Substitutions in a minibinder against a DUF3224 protein

The target is a bacterial DUF3224 domain-containing protein: MPFVTGEFEVAMKPESMSDVAAASGIGRMSLDKHYRGPLQAEGKGEMLAYMDRALGSGVYVAIERVTGALDGRSGSFLLHHTGVMTRGSPGLTVAVAPDSGSEQLAGLSGSLHIRIEGGKHYYDFEYAL

The starting binder has 76 residues: GLKDIIKFAKSLLEQDQYPWMAILAMFLYPDYKADPNASKEILNQTKELLDYAEKGKAKSLIKGFKHLIELMEKAA

Backbone model:
């Protein structure tokens, strides 16, 4: 399976909740990412999050559309994210949504690991076509 | 309480947990706006978190905390 590493920049911006969920204690953020390296793409998405700030526990879910090129193959795909925090202990899953690949990325599957080192964001992407 | 929240935030900075810090920041502004009696203390603690981020290696969060502080001060 191909395994590629690169950098990305990310901006997360708070957004208002729907009227239905306004009092739920859930927050929403937009995601705007720029991937560099073997994945040369933009990511645009939404995140929903909850946090018990005193206990340090919570969850976020996100879906982002990634559009650009992967190892020179152009197209788009969706990543789905699930992050959990349990009293300060984190866990994260990021994976390609089923059958979300388009164009030269049709049939793409994979998982992505995020590393932050020295204030910079890196991805490790293991994928199959 | 607020003391627990700040302790947790510092732990997130030490673990380099950018998305969780962004989520925490998202909730700090509504907390600030909702409680006039606590708003000064929330602002002061947010400035402490900025100082902590500037002294550490969580440089990616500095810009976000500066913006949050500007919003809080503008609303005061």

The site is a methionine-rich surface of strands edged by loops. The binder's helix 2 lies across target Met12, Met29, Met47, Met51 and Tyr60, while helix 1 reaches target Arg53 and Met85. All structures and outcomes here are computed, and none is measured in a laboratory. Each variant is built from the baseline, the best design so far, and compared with it.

1. Which binds more strongly, the starting design or a variant with isoleucine in place of Ala22 and lysine in place of Met26? The starting design, by a wide predicted margin. Its Ala22 rests on target Met12 and Met29, and its Met26 on target Pro14 and Gly27 through Met29. The variant cannot be placed reliably. Crowding or a buried charge could be responsible, and both substitutions are dropped.

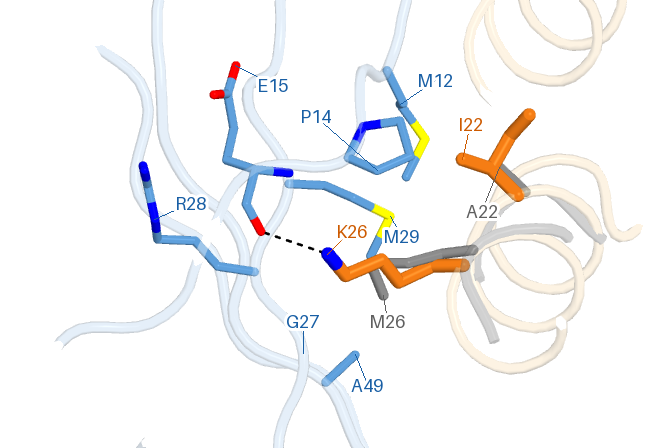
Binder Ile22 and Lys26 near target Met12, Pro14 and Met29, with old side chains gray, new ones orange and target residues blue. These views use one predicted model apiece and draw its polar contacts as dashes; the text follows the consensus of the predictions, so the two can differ.

2. What verdict would you give valine in place of Leu12 with tyrosine in place of Asp16? Unfavourable; predicted binding goes down, and the baseline stays. On helix 1, Leu12 lies against target Met85, which the shorter valine only grazes. In the following loop, tyrosine meets target Ile116 as aspartate does, so thinner hydrophobic contact at position 12 is a plausible cause.

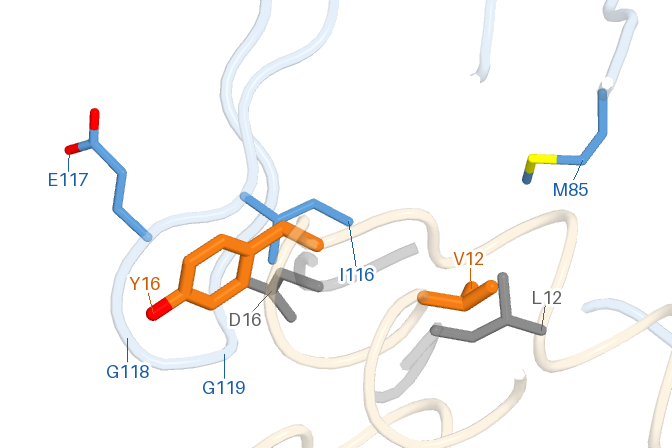
Binder Val12 and Tyr16 with target Met85 and Ile116.

3. Does valine in place of Ile6, with tyrosine in place of Leu13, strengthen or weaken the complex? It is predicted to do neither, and the pair is not kept. Neither helix 1 position holds a steady contact before or after. Binder Ile5 leaves target Arg53 at no apparent cost.

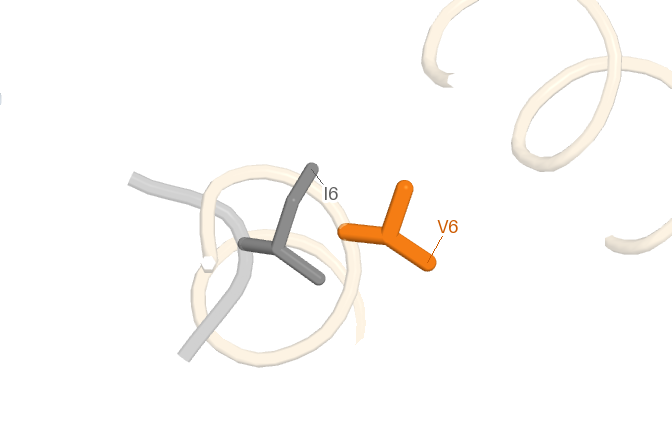
Valine in place of binder Ile6, with no target residue close enough to draw.

4. True or false: glutamine in place of Phe8 and lysine in place of Glu54 would cost some binding. False; the predicted gain is large, and this becomes the baseline. Gln8 gives up the ring's contacts with target Met51 and Met85, stays against target Gly56 and hydrogen-bonds to the backbone of target Ala54. On helix 3, where Glu54 has no lasting contact, Lys54 meets target Pro14, as do binder Leu50 and Ala53. Recruiting this helix may explain the gain, though the two substitutions are not tested separately.

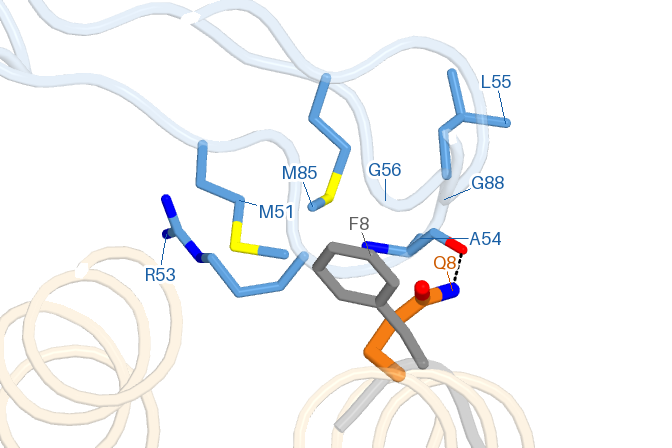
Glutamine in place of binder Phe8, near target Met51, Ala54, Gly56 and Met85.

5. Is threonine in place of Pro19, with valine in place of Ala22, likely to hurt the interaction? No, it is predicted to help, and both are carried forward. On helix 2, Thr19 keeps proline's contacts with target Met12 and Tyr60 and adds Met47. Val22 sits on target Met12 and Met29, perhaps filling the space better than alanine. Binder Ala53 also gains a backbone hydrogen bond with target Met12.

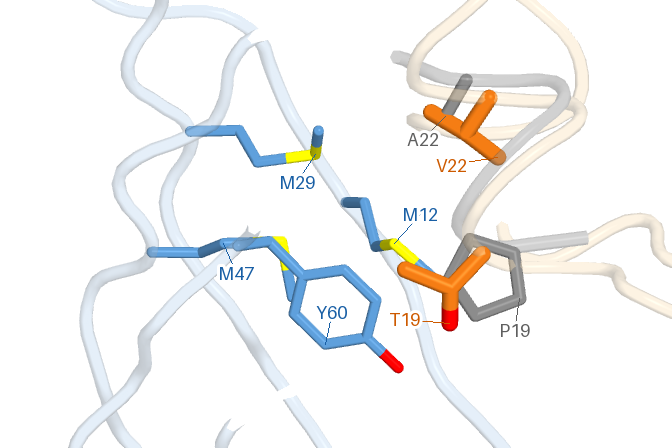
Binder Thr19 and Val22 among target Met12, Met29, Met47 and Tyr60.

6. Rank asparagine in place of Asp4, with threonine in place of Asp31, against the baseline: which binds more strongly? The baseline is predicted to be far stronger and remains. Its Asp4 touches target Ala54 and its Asp31 forms a salt bridge with target Arg53. Neither replacement holds a contact, and binder Gln8 loses its hydrogen bond. Removing negative charge near the arginine may contribute.

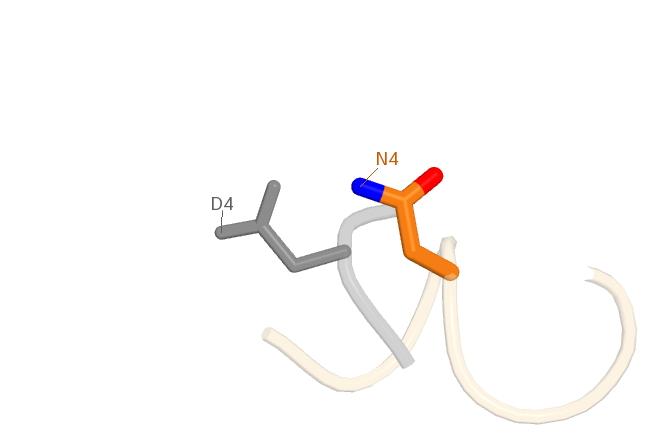
Asparagine in place of binder Asp4, with the old binder laid onto the new pose.

7. How would you judge glutamate in place of Asp31 with methionine in place of Gly56? Very unfavourable; computed binding falls sharply, and neither is kept. Glu31 preserves the salt bridge to target Arg53. Binder Gly56 skims target Val10 and Ala11, whereas Met56 finds no steady partner, and binder Leu50 leaves target Pro14. The loop may need glycine's flexibility, although the longer acid could also matter.

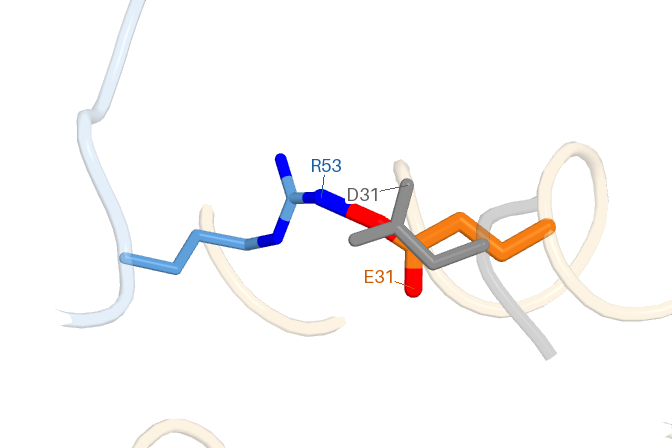
Glutamate in place of binder Asp31 beside target Arg53.

8. Does phenylalanine in place of Gln8, with aspartate in place of Thr19, strengthen or weaken the complex? It greatly weakens the modelled complex, so the baseline stands. Phe8 trades glutamine's hydrogen bond for contact with target Met51, Arg53 and Met85. Asp19 hydrogen-bonds to target His121 but abandons target Met12, Met47 and Tyr60. A carboxylate probably suits that largely nonpolar patch poorly.

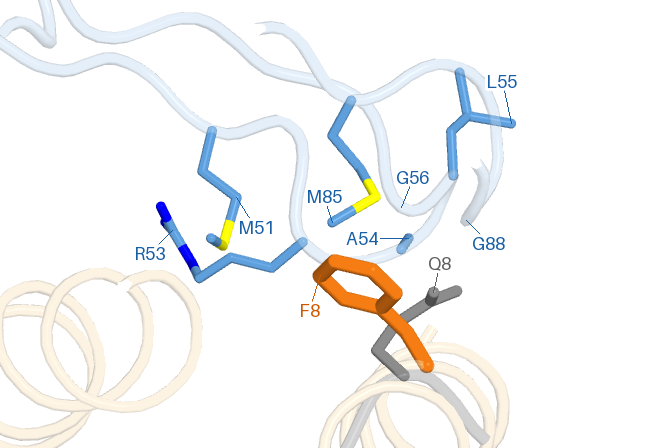
Phenylalanine in place of binder Gln8, near target Met51, Arg53 and Met85.

9. True or false: isoleucine in place of Asp16 and phenylalanine in place of Thr19 would cost some binding. True; the predicted loss is large, and both are discarded. In the baseline, Asp16 only brushes target Ile116, while Thr19 nestles against target Met12, Met47 and Tyr60. A ring may be too bulky there, but no dependable model of the variant complex is available to show it.

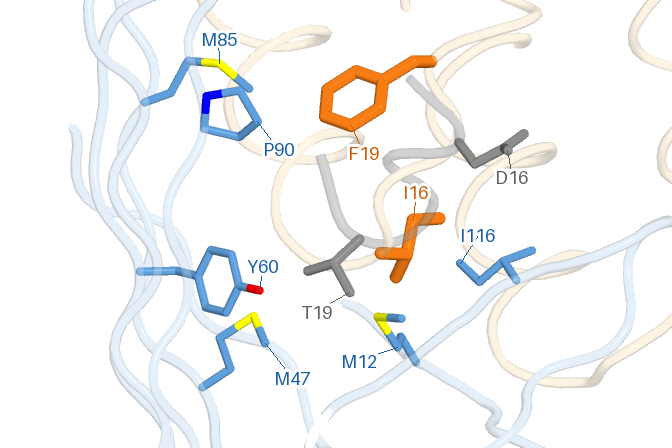
Binder Ile16 and Phe19 laid onto the baseline's pose, near target Met12, Met47, Tyr60 and Ile116.

10. Could you say whether phenylalanine in place of Gln17, with isoleucine in place of Leu50, is likely to hurt? No, predicted binding stays about the same, as does the baseline. In the loop, Phe17 keeps target Pro90 and adds Met85, while Ile50 touches target Pro14 as leucine does. Binder Gln15 loses its hold on target Gly88 and Pro90, possibly offsetting the added contact.

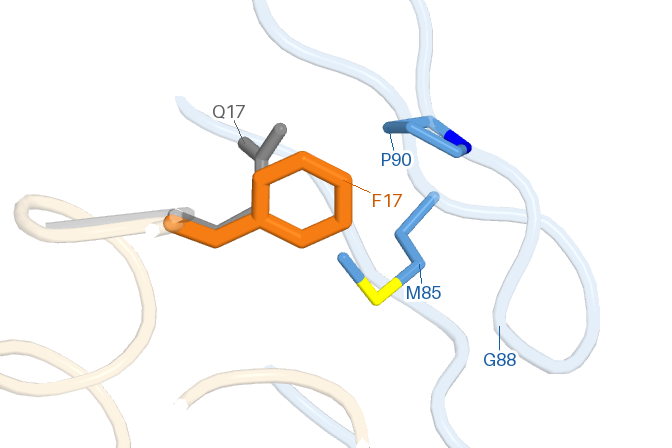
Phenylalanine in place of binder Gln17, near target Met85, Gly88 and Pro90.

11. Which binds more strongly, the baseline or a variant with glycine in place of Asp4 and isoleucine in place of Ala58? Neither; they look equivalent in the prediction, and the baseline is retained. Gly4 loses most of aspartate's contact with target Ala54. On helix 4, Ile58 settles against target Gly119 and His121, which alanine scarcely reaches. These effects may cancel, or both may be small.

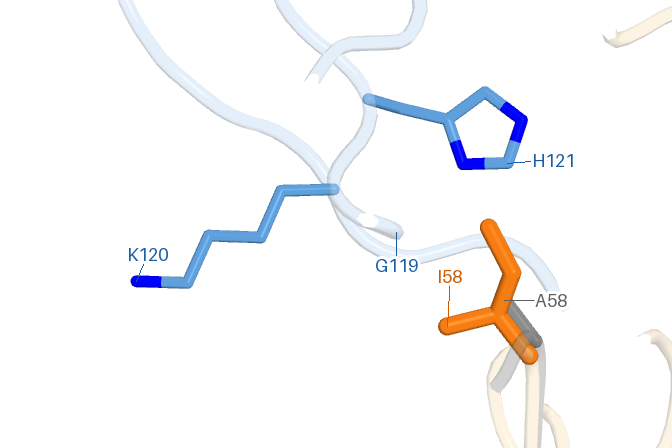
Isoleucine in place of binder Ala58, near target Gly119, Lys120 and His121.

12. What is your verdict on phenylalanine in place of Gln8 with glutamate in place of Lys54? Unfavourable; predicted binding drops steeply, and the pair is set aside. Phe8 again swaps a hydrogen bond for contact with target Met51 and Met85. In the baseline, Lys54 lies against target Lys13 and shares a backbone hydrogen bond with target Met12. Glu54 does neither, suggesting that helix 3 loosens.

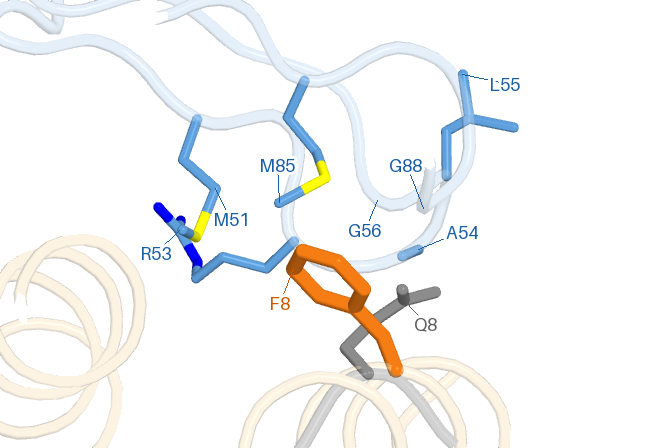
Phenylalanine in place of binder Gln8, with target Met51, Gly56 and Met85.

13. Does phenylalanine in place of both Gln8 and Leu24 strengthen or weaken the complex? It strengthens the predicted complex, giving a new baseline. Phe8 forgoes the hydrogen bond and covers target Met51, Arg53, Gly56 and Met85. On helix 2, Phe24 keeps leucine's partners, target Met51 and Arg53. The two rings may fill this region better together, and Phe8 is evidently not harmful in every setting.

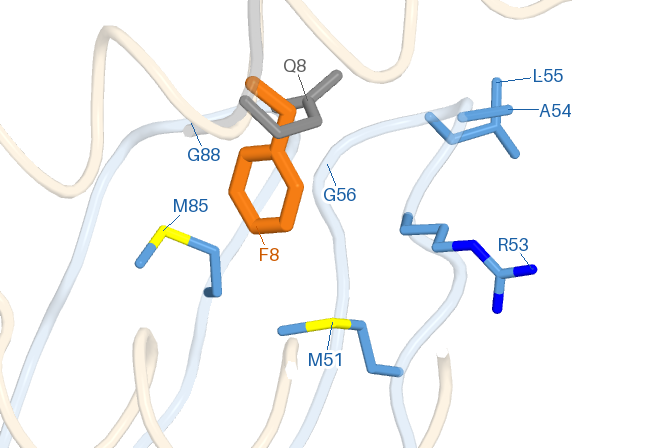
Phenylalanine in place of binder Gln8, beside target Met51, Arg53, Gly56 and Met85.

14. True or false: tyrosine in place of Phe8 and glutamate in place of Lys54 would cost some binding. True; much predicted binding is lost, and the baseline holds. Of phenylalanine's partners, the more polar Tyr8 retains only target Met51. Glu54 again lets go of target Met12 and Lys13. Either loss could contribute.

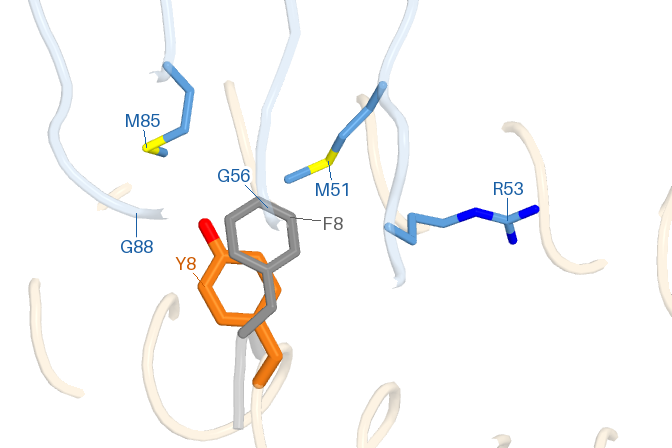
Tyrosine in place of binder Phe8, near target Met51, Arg53 and Met85.

15. Would you expect asparagine in place of Asp16, with glutamate in place of Lys54, to hurt? Yes, it is predicted to hurt badly, so neither is adopted. Asn16 makes fuller contact with target Ile116 than aspartate does, but Glu54 loses target Met12 and Lys13. Every return to glutamate accompanies a large drop, which implicates position 54. Simple charge pairing does not explain this, since target Lys13 is itself positive.

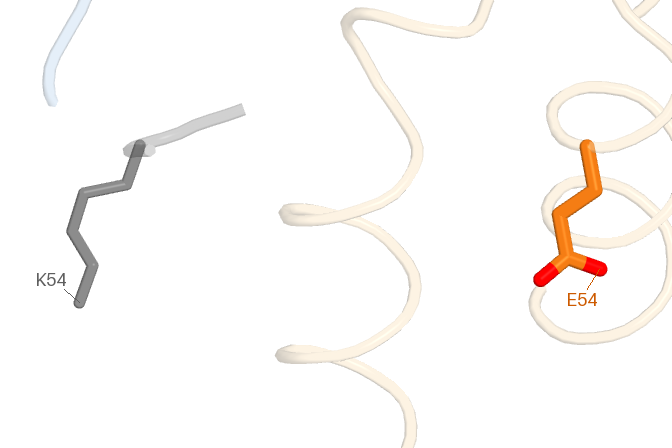
Glutamate in place of binder Lys54, with the old binder laid onto the new pose.

16. Rank histidine in place of Asp4, with serine in place of Asp16, against the baseline: which is stronger? The baseline, by a large computed margin, so it stays. His4 loosens the contact with target Ala54, while Ser16 firms up the one with target Ile116. Binder Phe8 loses target Arg53, and binder Gln15 loses target Gly88 and Pro90. The substituted residues' own contacts do not explain so large a drop.

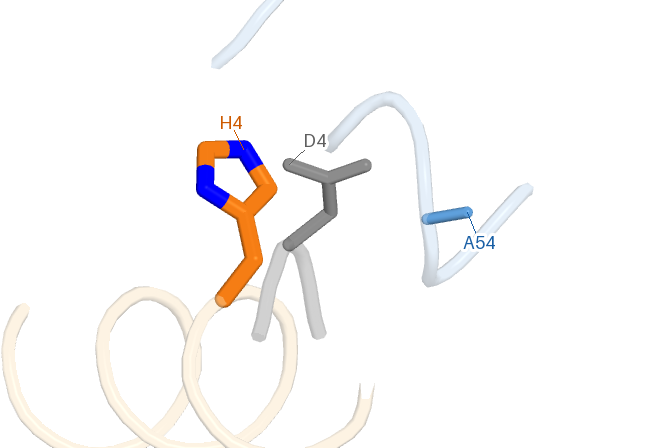
Histidine in place of binder Asp4 beside target Ala54.

The best design is variant 13, predicted to bind far better than the start, from which it differs by Thr19, Val22, Phe24 and Lys54: GLKDIIKFAKSLLEQDQYTWMVIFAMFLYPDYKADPNASKEILNQTKELLDYAKKGKAKSLIKGFKHLIELMEKAA

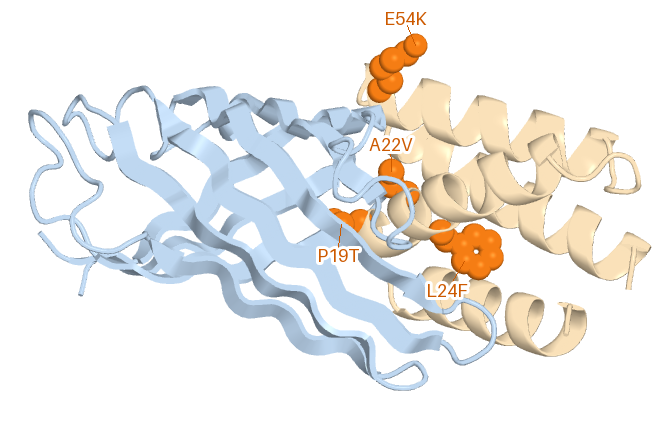
The final complex, with the target pale blue, the binder pale orange and side chains that differ from the start as orange spheres.

The predictions favour a largely hydrophobic helix 2 against this target's strands. Binder Tyr18, Trp20, Ile23, Met26 and Phe27 supply much of that contact, though of these only Met26 is varied. Small branched side chains suit binder positions 19 and 22, and paired phenylalanines at 8 and 24 suit the region around target Met51 and Arg53.

At the edges, the favoured binder has Asp31 paired with target Arg53, Gln15 hydrogen-bonded to target Gly88, and Lys54 where helix 3 meets the backbone of target Met12. The predictions argue against charge or a large ring at binder position 19, isoleucine at 22 with lysine at 26, and replacing Asp31 along with Asp4 or Gly56. Because substitutions come in pairs, single-position lessons remain inferences; the best supported is to keep lysine rather than glutamate at binder position 54.